The binder, a nanobody, covers a patch of strands and adjoining loops on a Cyanophyceae protein containing an L,D-TPase catalytic domain. This surface mixes hydrophobic side chains, lysines and exposed backbone. All structures and binding effects described here are computed, not measured.

Target: MKNQNYPDWMQRLKIFVAGAAVSLSVASLGTGAVWANSPNETIKQTIATLQKSDQRWIHIDLSKQKLIAWEGSKPVYAIVISSGKKSTPTRTGTFKIQSKLKTTRMRGRDYDVPNVPHAMFYEGNYGIHGAYWHKRFGTPVSHGCVNLAPNHAKWLFKWASVGTDVVIQK

Starting binder: QVQLQESGGGLVQPGGSLRLSCAASGDISKYFLWGWYRQSPGKQRELVATILVNGNTDHVYSVKGRFTISRENAKNAWYLQMNSLKPEDTGVYYCHAESNSLPDSWGQGTQVTVSS

Structure prediction before any mutation:
């Protein structure tokens, strides 16, 4: 019997995009409005800034199932990926690599995968990592992480550092 | 913005080969990534293969070892060599070019039909 329980980390990763503009109800005449650029405009601004820099950064296009490793405006590696399926989509946005693990165990409600290679986490338990257990690169089949063929995951892991920007868009 | 034209599609038996060509007209100097996509009936368009300006390539797993993307700089062209074709490879194949500063450019598509 396979264990089908959802793990705590998957429950914590449920996306609550607080995308609502906060309208301040005001006790004072000098209302401080809280506003944010649209997610798409923030992504575009981040890309423009990174392309003018000499930093390494990662761009992920979910509609094309494609990852590009960049050094400023110079593209250095292009990878076919498998991102989250429709029911567990990969979150768009601008992120940074927070941690790197050469191997890790990944468990969720309907999966338990030992020795996941070259994992780089950018938002809680969401990361970019190798996937030896399937070959569906080009098709979004994951539970939200960005899956790479193991050889590509190894390359990207060596190339990227903690703090490397990750920009994910549709 | 460049304009793209595919050629080389057709009907072929399983196990056969086709070579798709994409010719670009216009200034390709602002483009950094070239590719092939396909769309099977009733399905969304999916990536097949990419080639980066520095020559780096990748392919979706289902075609790896059977399909090879290549680029010919002098002709502003890229190709998809398709060997060991399977019925599952049937679809409309689109060439694609991506730029930092210009909208993506797409060809109109070429039909590939693999049937016994």
């Amino acid at each position: 019997m396979k264990n089908q329980n959802y793990p705590d980390w998957m429950q914590r990763l449920k996306i609550f995009v607080a995308g609502a503009a906060v309208s301040l109800s005001v006790a004072s005449l000098g209302t401080g409005a809280v506003w944010a650029n649209s997610p798409n405009e923030t992504i575009k601004q981040t890309i423009a800034t990174l392309q003018k820099s000499d930093q390494r950064w990662i761009h992920i296009d979910l509609s094309k199932q494609k990852l590009i490793a960049w050094e400023g405006s110079k593209p250095v590696y292009a990878i076919v990926i498998s991102s989250g399926k429709k029911s567990t989509p990969t979150r768009t946005g601008t992120f940074k690599i927070q941690s790197k693990l050469k191997t890790t165990r990944m468990r969720g409600r309907d999966y338990d995968v030992p020795n996941v290679p070259h994992a780089m986490f950018y938002e809680g338990n969401y990361g970019i990592h190798g996937a030896y257990w399937h070959k569906r690169f080009g098709t979004p089949v994951s539970h939200g992480c960005v899956n790479l063929a193991p050889n590509h995951a190894k390359w990207l892991f060596k190339w990227a550092s903690v703090g490397t920007d990750v920009v994910i868009q549709k | 913005q460049v304009q793209l034209q595919e050629s080389g599609g057709g009907l072929v038996q399983p196990g056969g080969s086709l070579r798709l060509s994409c010719a670009a007209s216009g200034d390709i100097s602002k483009y950094f990534l070239w590719g092939w996509y396909r769309q099977s009936p009733g399905k969304q368009r999916e990536l097949v293969a990419t080639i980066l300006v520095n020559g780096n390539t990748d392919h979706v797993y289902s075609v790896k070892g059977r399909f090879t993307i290549s680029r010919e700089n002098a002709k502003n062209a890229w190709y998809l060599q398709m060997n060991s074709l399977k019925p599952e490879d049937t679809g409309v194949y689109y060439c694609h070019a991506e730029s930092n500063s210009l909208p993506d450019s797409w060809g109109q598509g070429t039909q590939v039909t693999v049937s016994s």

Numbering is sequential along each chain, not by an antibody scheme. Substitutions are always in the binder and are judged against the template, the best design so far.

## Design 1

Q: In CDR2, L52 rests on target P75, V76 and Y77; in CDR3, N100 hydrogen-bonds to target Q51 and touches W70. Is L52->V with N100->V expected to keep, gain or lose binding?

A: Likely to lose much of it. No reliable complex emerges. Shortening the leucine or removing the hydrogen bond could be responsible.

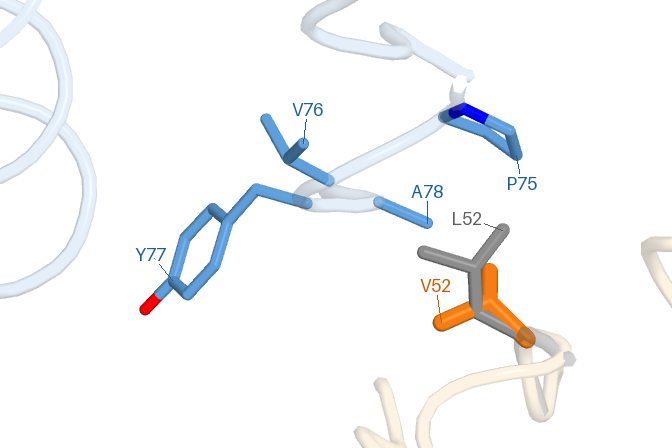
L52->V overlaid on the template's pose, with the old side chain gray, the new orange, and target P75 to A78 blue. In every panel, a dashed line is a polar contact in that particular model; a bond that most other predictions lack is treated as absent in the text.

## Design 2

Q: In CDR1, F32 lies against target I68, W70 and P75, and L52 shares that proline. What do F32->M and L52->K do to the interaction?

A: They loosen it greatly in the prediction, leaving no dependable placement. Losing an aromatic ring and putting charge on a hydrophobic patch are both plausible costs.

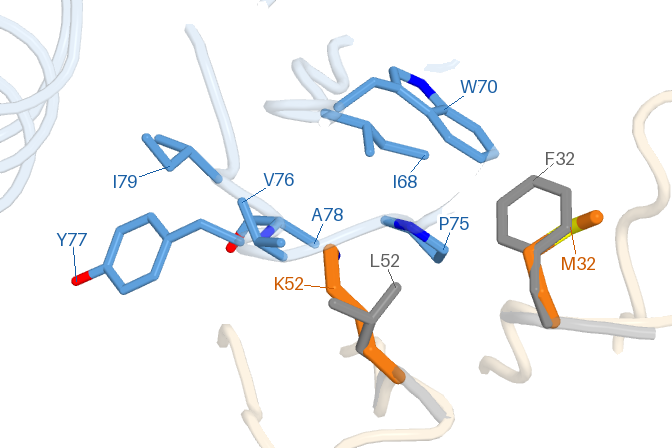
F32->M and L52->K overlaid on the template's pose, near target I68, W70 and P75 to I79.

## Design 3

Q: L33 touches target K66, while E98 forms salt bridges with target K64 and K66. Is L33->E with E98->T beneficial, detrimental or neutral?

A: Neutral, as modelled, so the template stays. E33 gains a salt bridge to target K66, while T98 loses the old bridges. These effects may cancel.

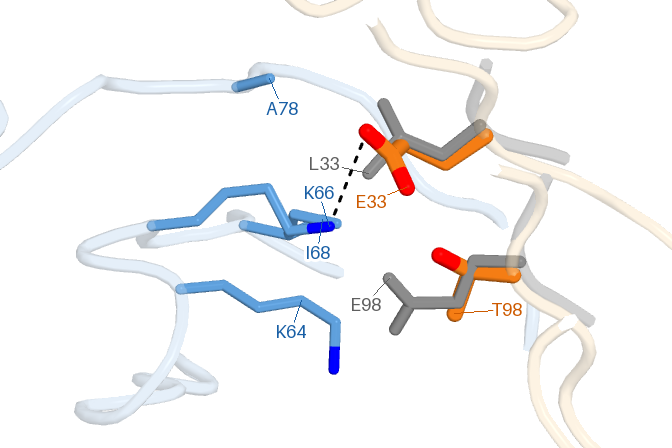
L33->E and E98->T near target K64 and K66.

## Design 4

Q: T50 grazes target K66 and A78. Should T50->E keep, gain or lose binding?

A: A large loss is predicted, with no convincing bound arrangement. Despite the nearby lysine, there may be too little room or water here for a longer, charged side chain.

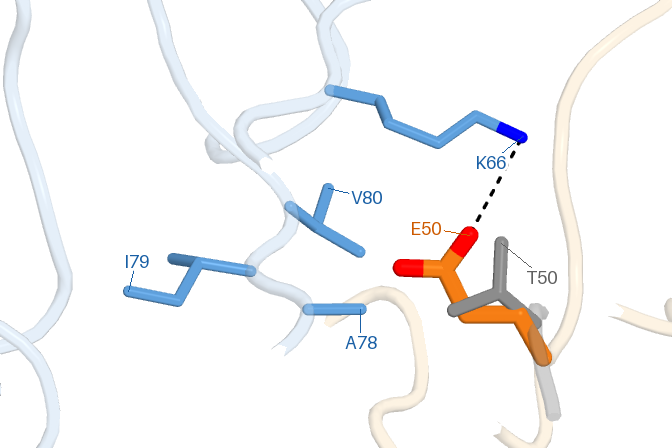
T50->E near target K66, A78 and V80.

## Design 5

Q: S101 in CDR3 makes no lasting target contact. What does S101->T do to the interaction?

A: Nothing notable; the predicted interaction holds and the template stays. Threonine also fails to engage the target, which probably explains the indifference.

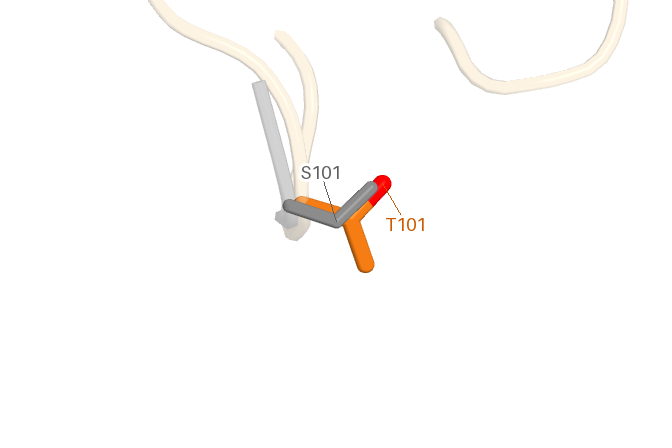
S101->T, with no target residue near enough to draw.

## Design 6

Q: F32 meets target I68, W70 and P75, and L33 meets target K66. Which label fits F32->Y with L33->M: beneficial, detrimental or neutral?

A: Detrimental, by prediction. Y32 keeps the same partners and M33 adds target I68, so the contacts do not explain the decline.

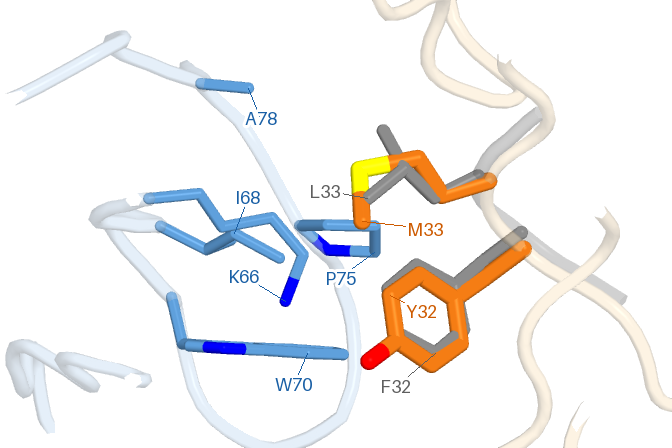
F32->Y and L33->M near target K66, I68, W70 and P75.

## Design 7

Q: N56 touches target Y77 and hydrogen-bonds to the A78 backbone; N100 engages target Q51 and W70. Would N56->Q with N100->K keep, gain or lose binding?

A: Likely to gain a great deal, and this becomes the template. Q56 keeps the backbone bond and adds packing against target A78. K100 stays against target W70 and now hydrogen-bonds to the S73 backbone. Longer reach may help at either position, but their contributions cannot be separated.

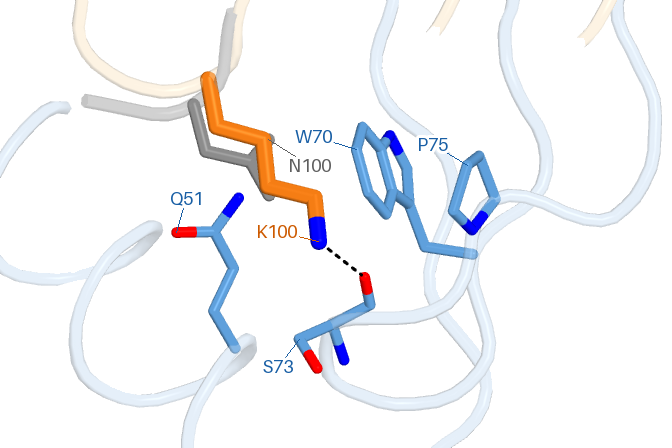
N100->K near target Q51, W70 and S73.

## Design 8

Q: V53 brushes target P75, and D104 in CDR3 forms a salt bridge with target K64. What do V53->I and D104->K do to the interaction?

A: They are predicted to loosen it. I53 still only skims the proline. K104 pairs with target D61 but sits close to K64, so repulsion where there was attraction is a likely cause.

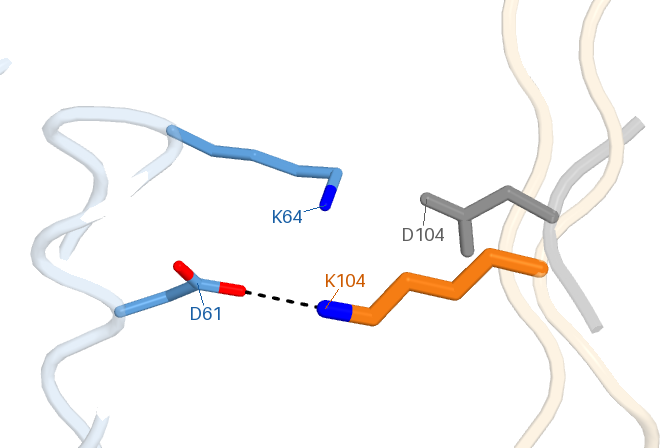
D104->K near target D61 and K64.

## Design 9

Q: L33 leans on target K66, and D104 pairs with target K64. Is L33->E with D104->E beneficial, detrimental or neutral?

A: Beneficial, as computed, and both carry forward. E33 forms a salt bridge with target K66 as binder E98 gives up its own, and E104 maintains the bridge to target K64. Binder L52 also gains contact with target A78. Giving each lysine a glutamate partner may be the advantage, though neither substitution is tested alone.

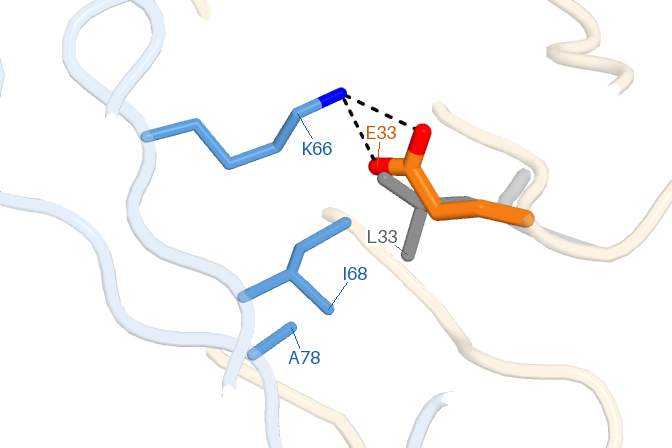
L33->E near target K66, I68 and A78.

## Design 10

Q: L52 now spans target P75 to A78, while V53 grazes the proline. Is L52->F with V53->Q expected to keep, gain or lose binding?

A: Likely to lose it heavily. F52 misses target Y77 and A78, Q53 remains marginal, and binder N54 loses its hydrogen bond to the target V76 backbone. The bulky ring may push CDR2 away from the strand.

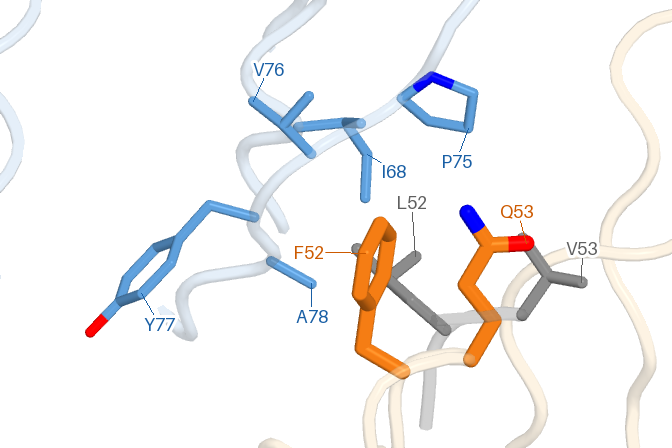
L52->F and V53->Q near target P75 to A78.

## Design 11

Q: With L52 covering target P75 to A78, what does L52->M alone do to the interaction?

A: It loosens the modelled interaction. M52 retains the other contacts but loses target Y77, suggesting that leucine's branched shape matters as well as its hydrophobicity.

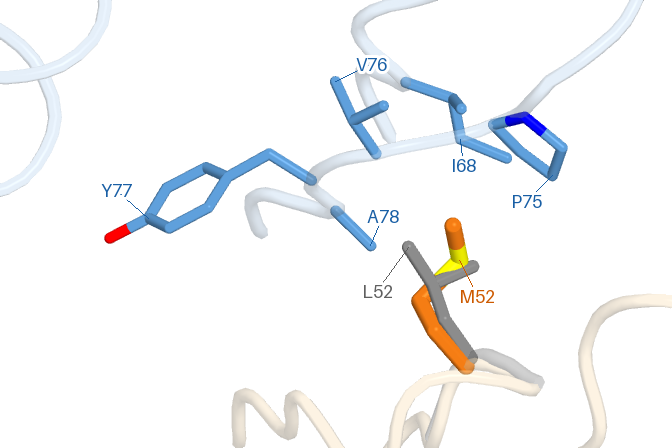
L52->M near target I68 and P75 to A78.

## Design 12

Q: L52 and Q56 both touch target Y77 and A78, and Q56 bonds to the latter's backbone. Is L52->Y with Q56->M beneficial, detrimental or neutral?

A: Strongly detrimental in the prediction, which finds no trustworthy pose. Tyrosine may be too large, and methionine's side chain cannot replace glutamine's hydrogen bond.

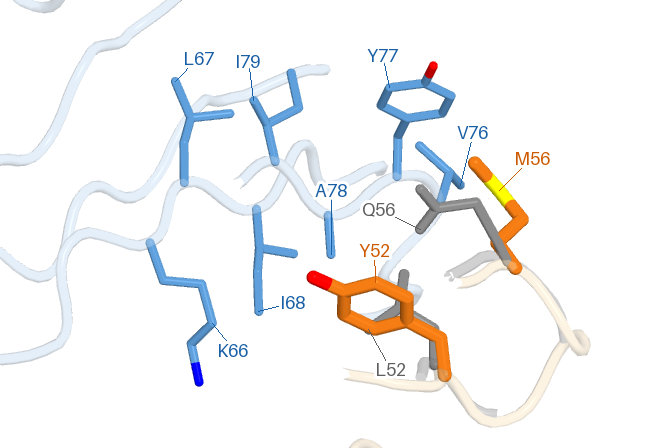
L52->Y and Q56->M overlaid on the template's pose, near target V76 to I79.

## Design 13

Q: D58 in CDR2 touches target V80 and H152, hydrogen-bonding to the valine's backbone and to the histidine. Should D58->A keep, gain or lose binding?

A: Likely to gain binding, and this becomes the template. A58 gives up those bonds and nestles against target A78. The aspartate's bonds may not repay the cost of stripping water from its charge.

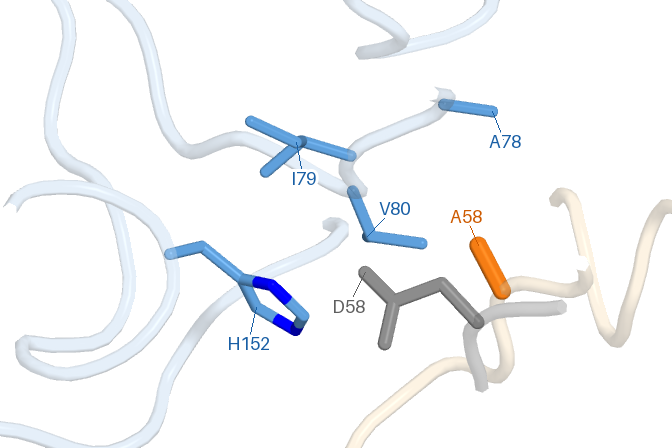
D58->A near target A78, V80 and H152.

## Design 14

Q: T50 lightly contacts target K66 and A78. What does T50->I do to the interaction?

A: Nothing notable is predicted, so the template stays. I50 settles against target A78, but contacts elsewhere come and go, with binder Y61 losing its hydrogen bond to target K135. Gains and losses appear to balance.

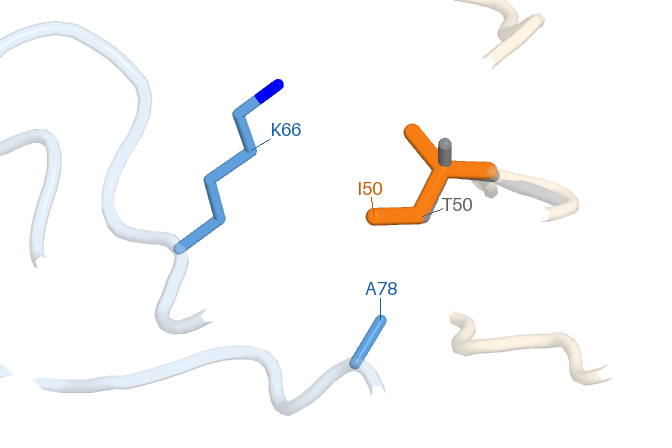
T50->I near target K66 and A78.

## Design 15

Q: A58 sits against target A78, and E98 now only grazes target K64. Which label fits A58->F with E98->D: beneficial, detrimental or neutral?

A: Severely detrimental, as modelled, with no credible complex. Phenylalanine probably overfills alanine's space, although the shorter acid may contribute.

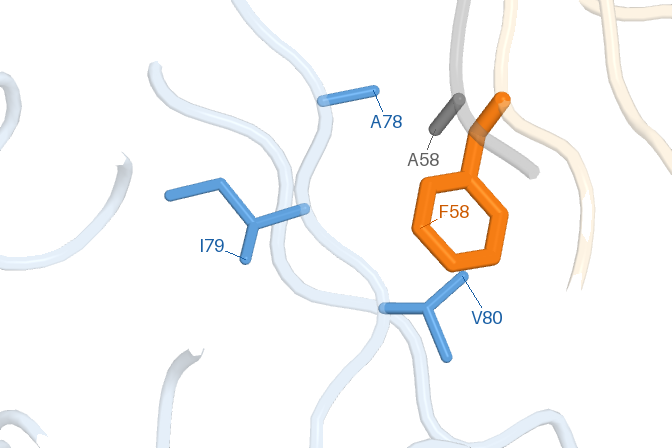
A58->F near target A78, I79 and V80.

## Design 16

Q: E33 lies along target K66 and forms a salt bridge with it. Would E33->Q keep, gain or lose binding?

A: A large loss is expected. Q33 still touches target K66 and hydrogen-bonds to it, and binder E98 regains its bridge to that lysine. Since glutamine nearly matches glutamate in shape, the negative charge at this position seems to be what counts.

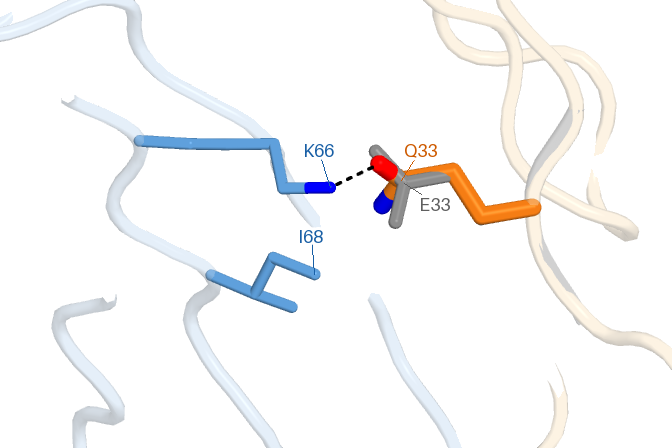
E33->Q near target K66 and I68.

## What the target favors

Design 13 is the best overall, with far better predicted binding than the start. It carries L33->E, N56->Q, D58->A, N100->K and D104->E.

Final binder: QVQLQESGGGLVQPGGSLRLSCAASGDISKYFEWGWYRQSPGKQRELVATILVNGQTAHVYSVKGRFTISRENAKNAWYLQMNSLKPEDTGVYYCHAESKSLPESWGQGTQVTVSS

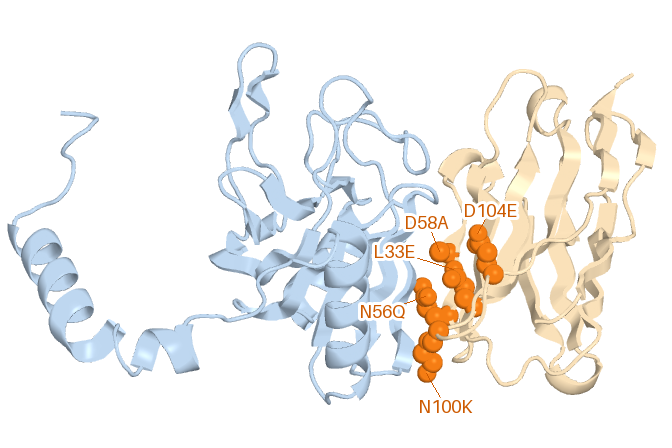
The final complex, with the target pale blue, the binder pale orange and the changed side chains as orange spheres.

The predictions favor acids at binder positions 33 and 104, facing target K66 and K64. On the hydrophobic patch they favor binder F32 against target W70 and P75, and binder L52 along target P75 to A78; every design replacing that leucine fares worse. Around this core, the favored design uses polar N54, Q56 and K100 to reach the target backbone at V76, A78 and S73, with a small, uncharged residue at binder position 58.

The predictions argue against neutralizing binder E33 or placing glutamate at 50, where isoleucine is tolerated. Less certainly, because the substitutions come in pairs, they also discourage replacing binder F32, adding bulk at 58 or putting positive charge at 104.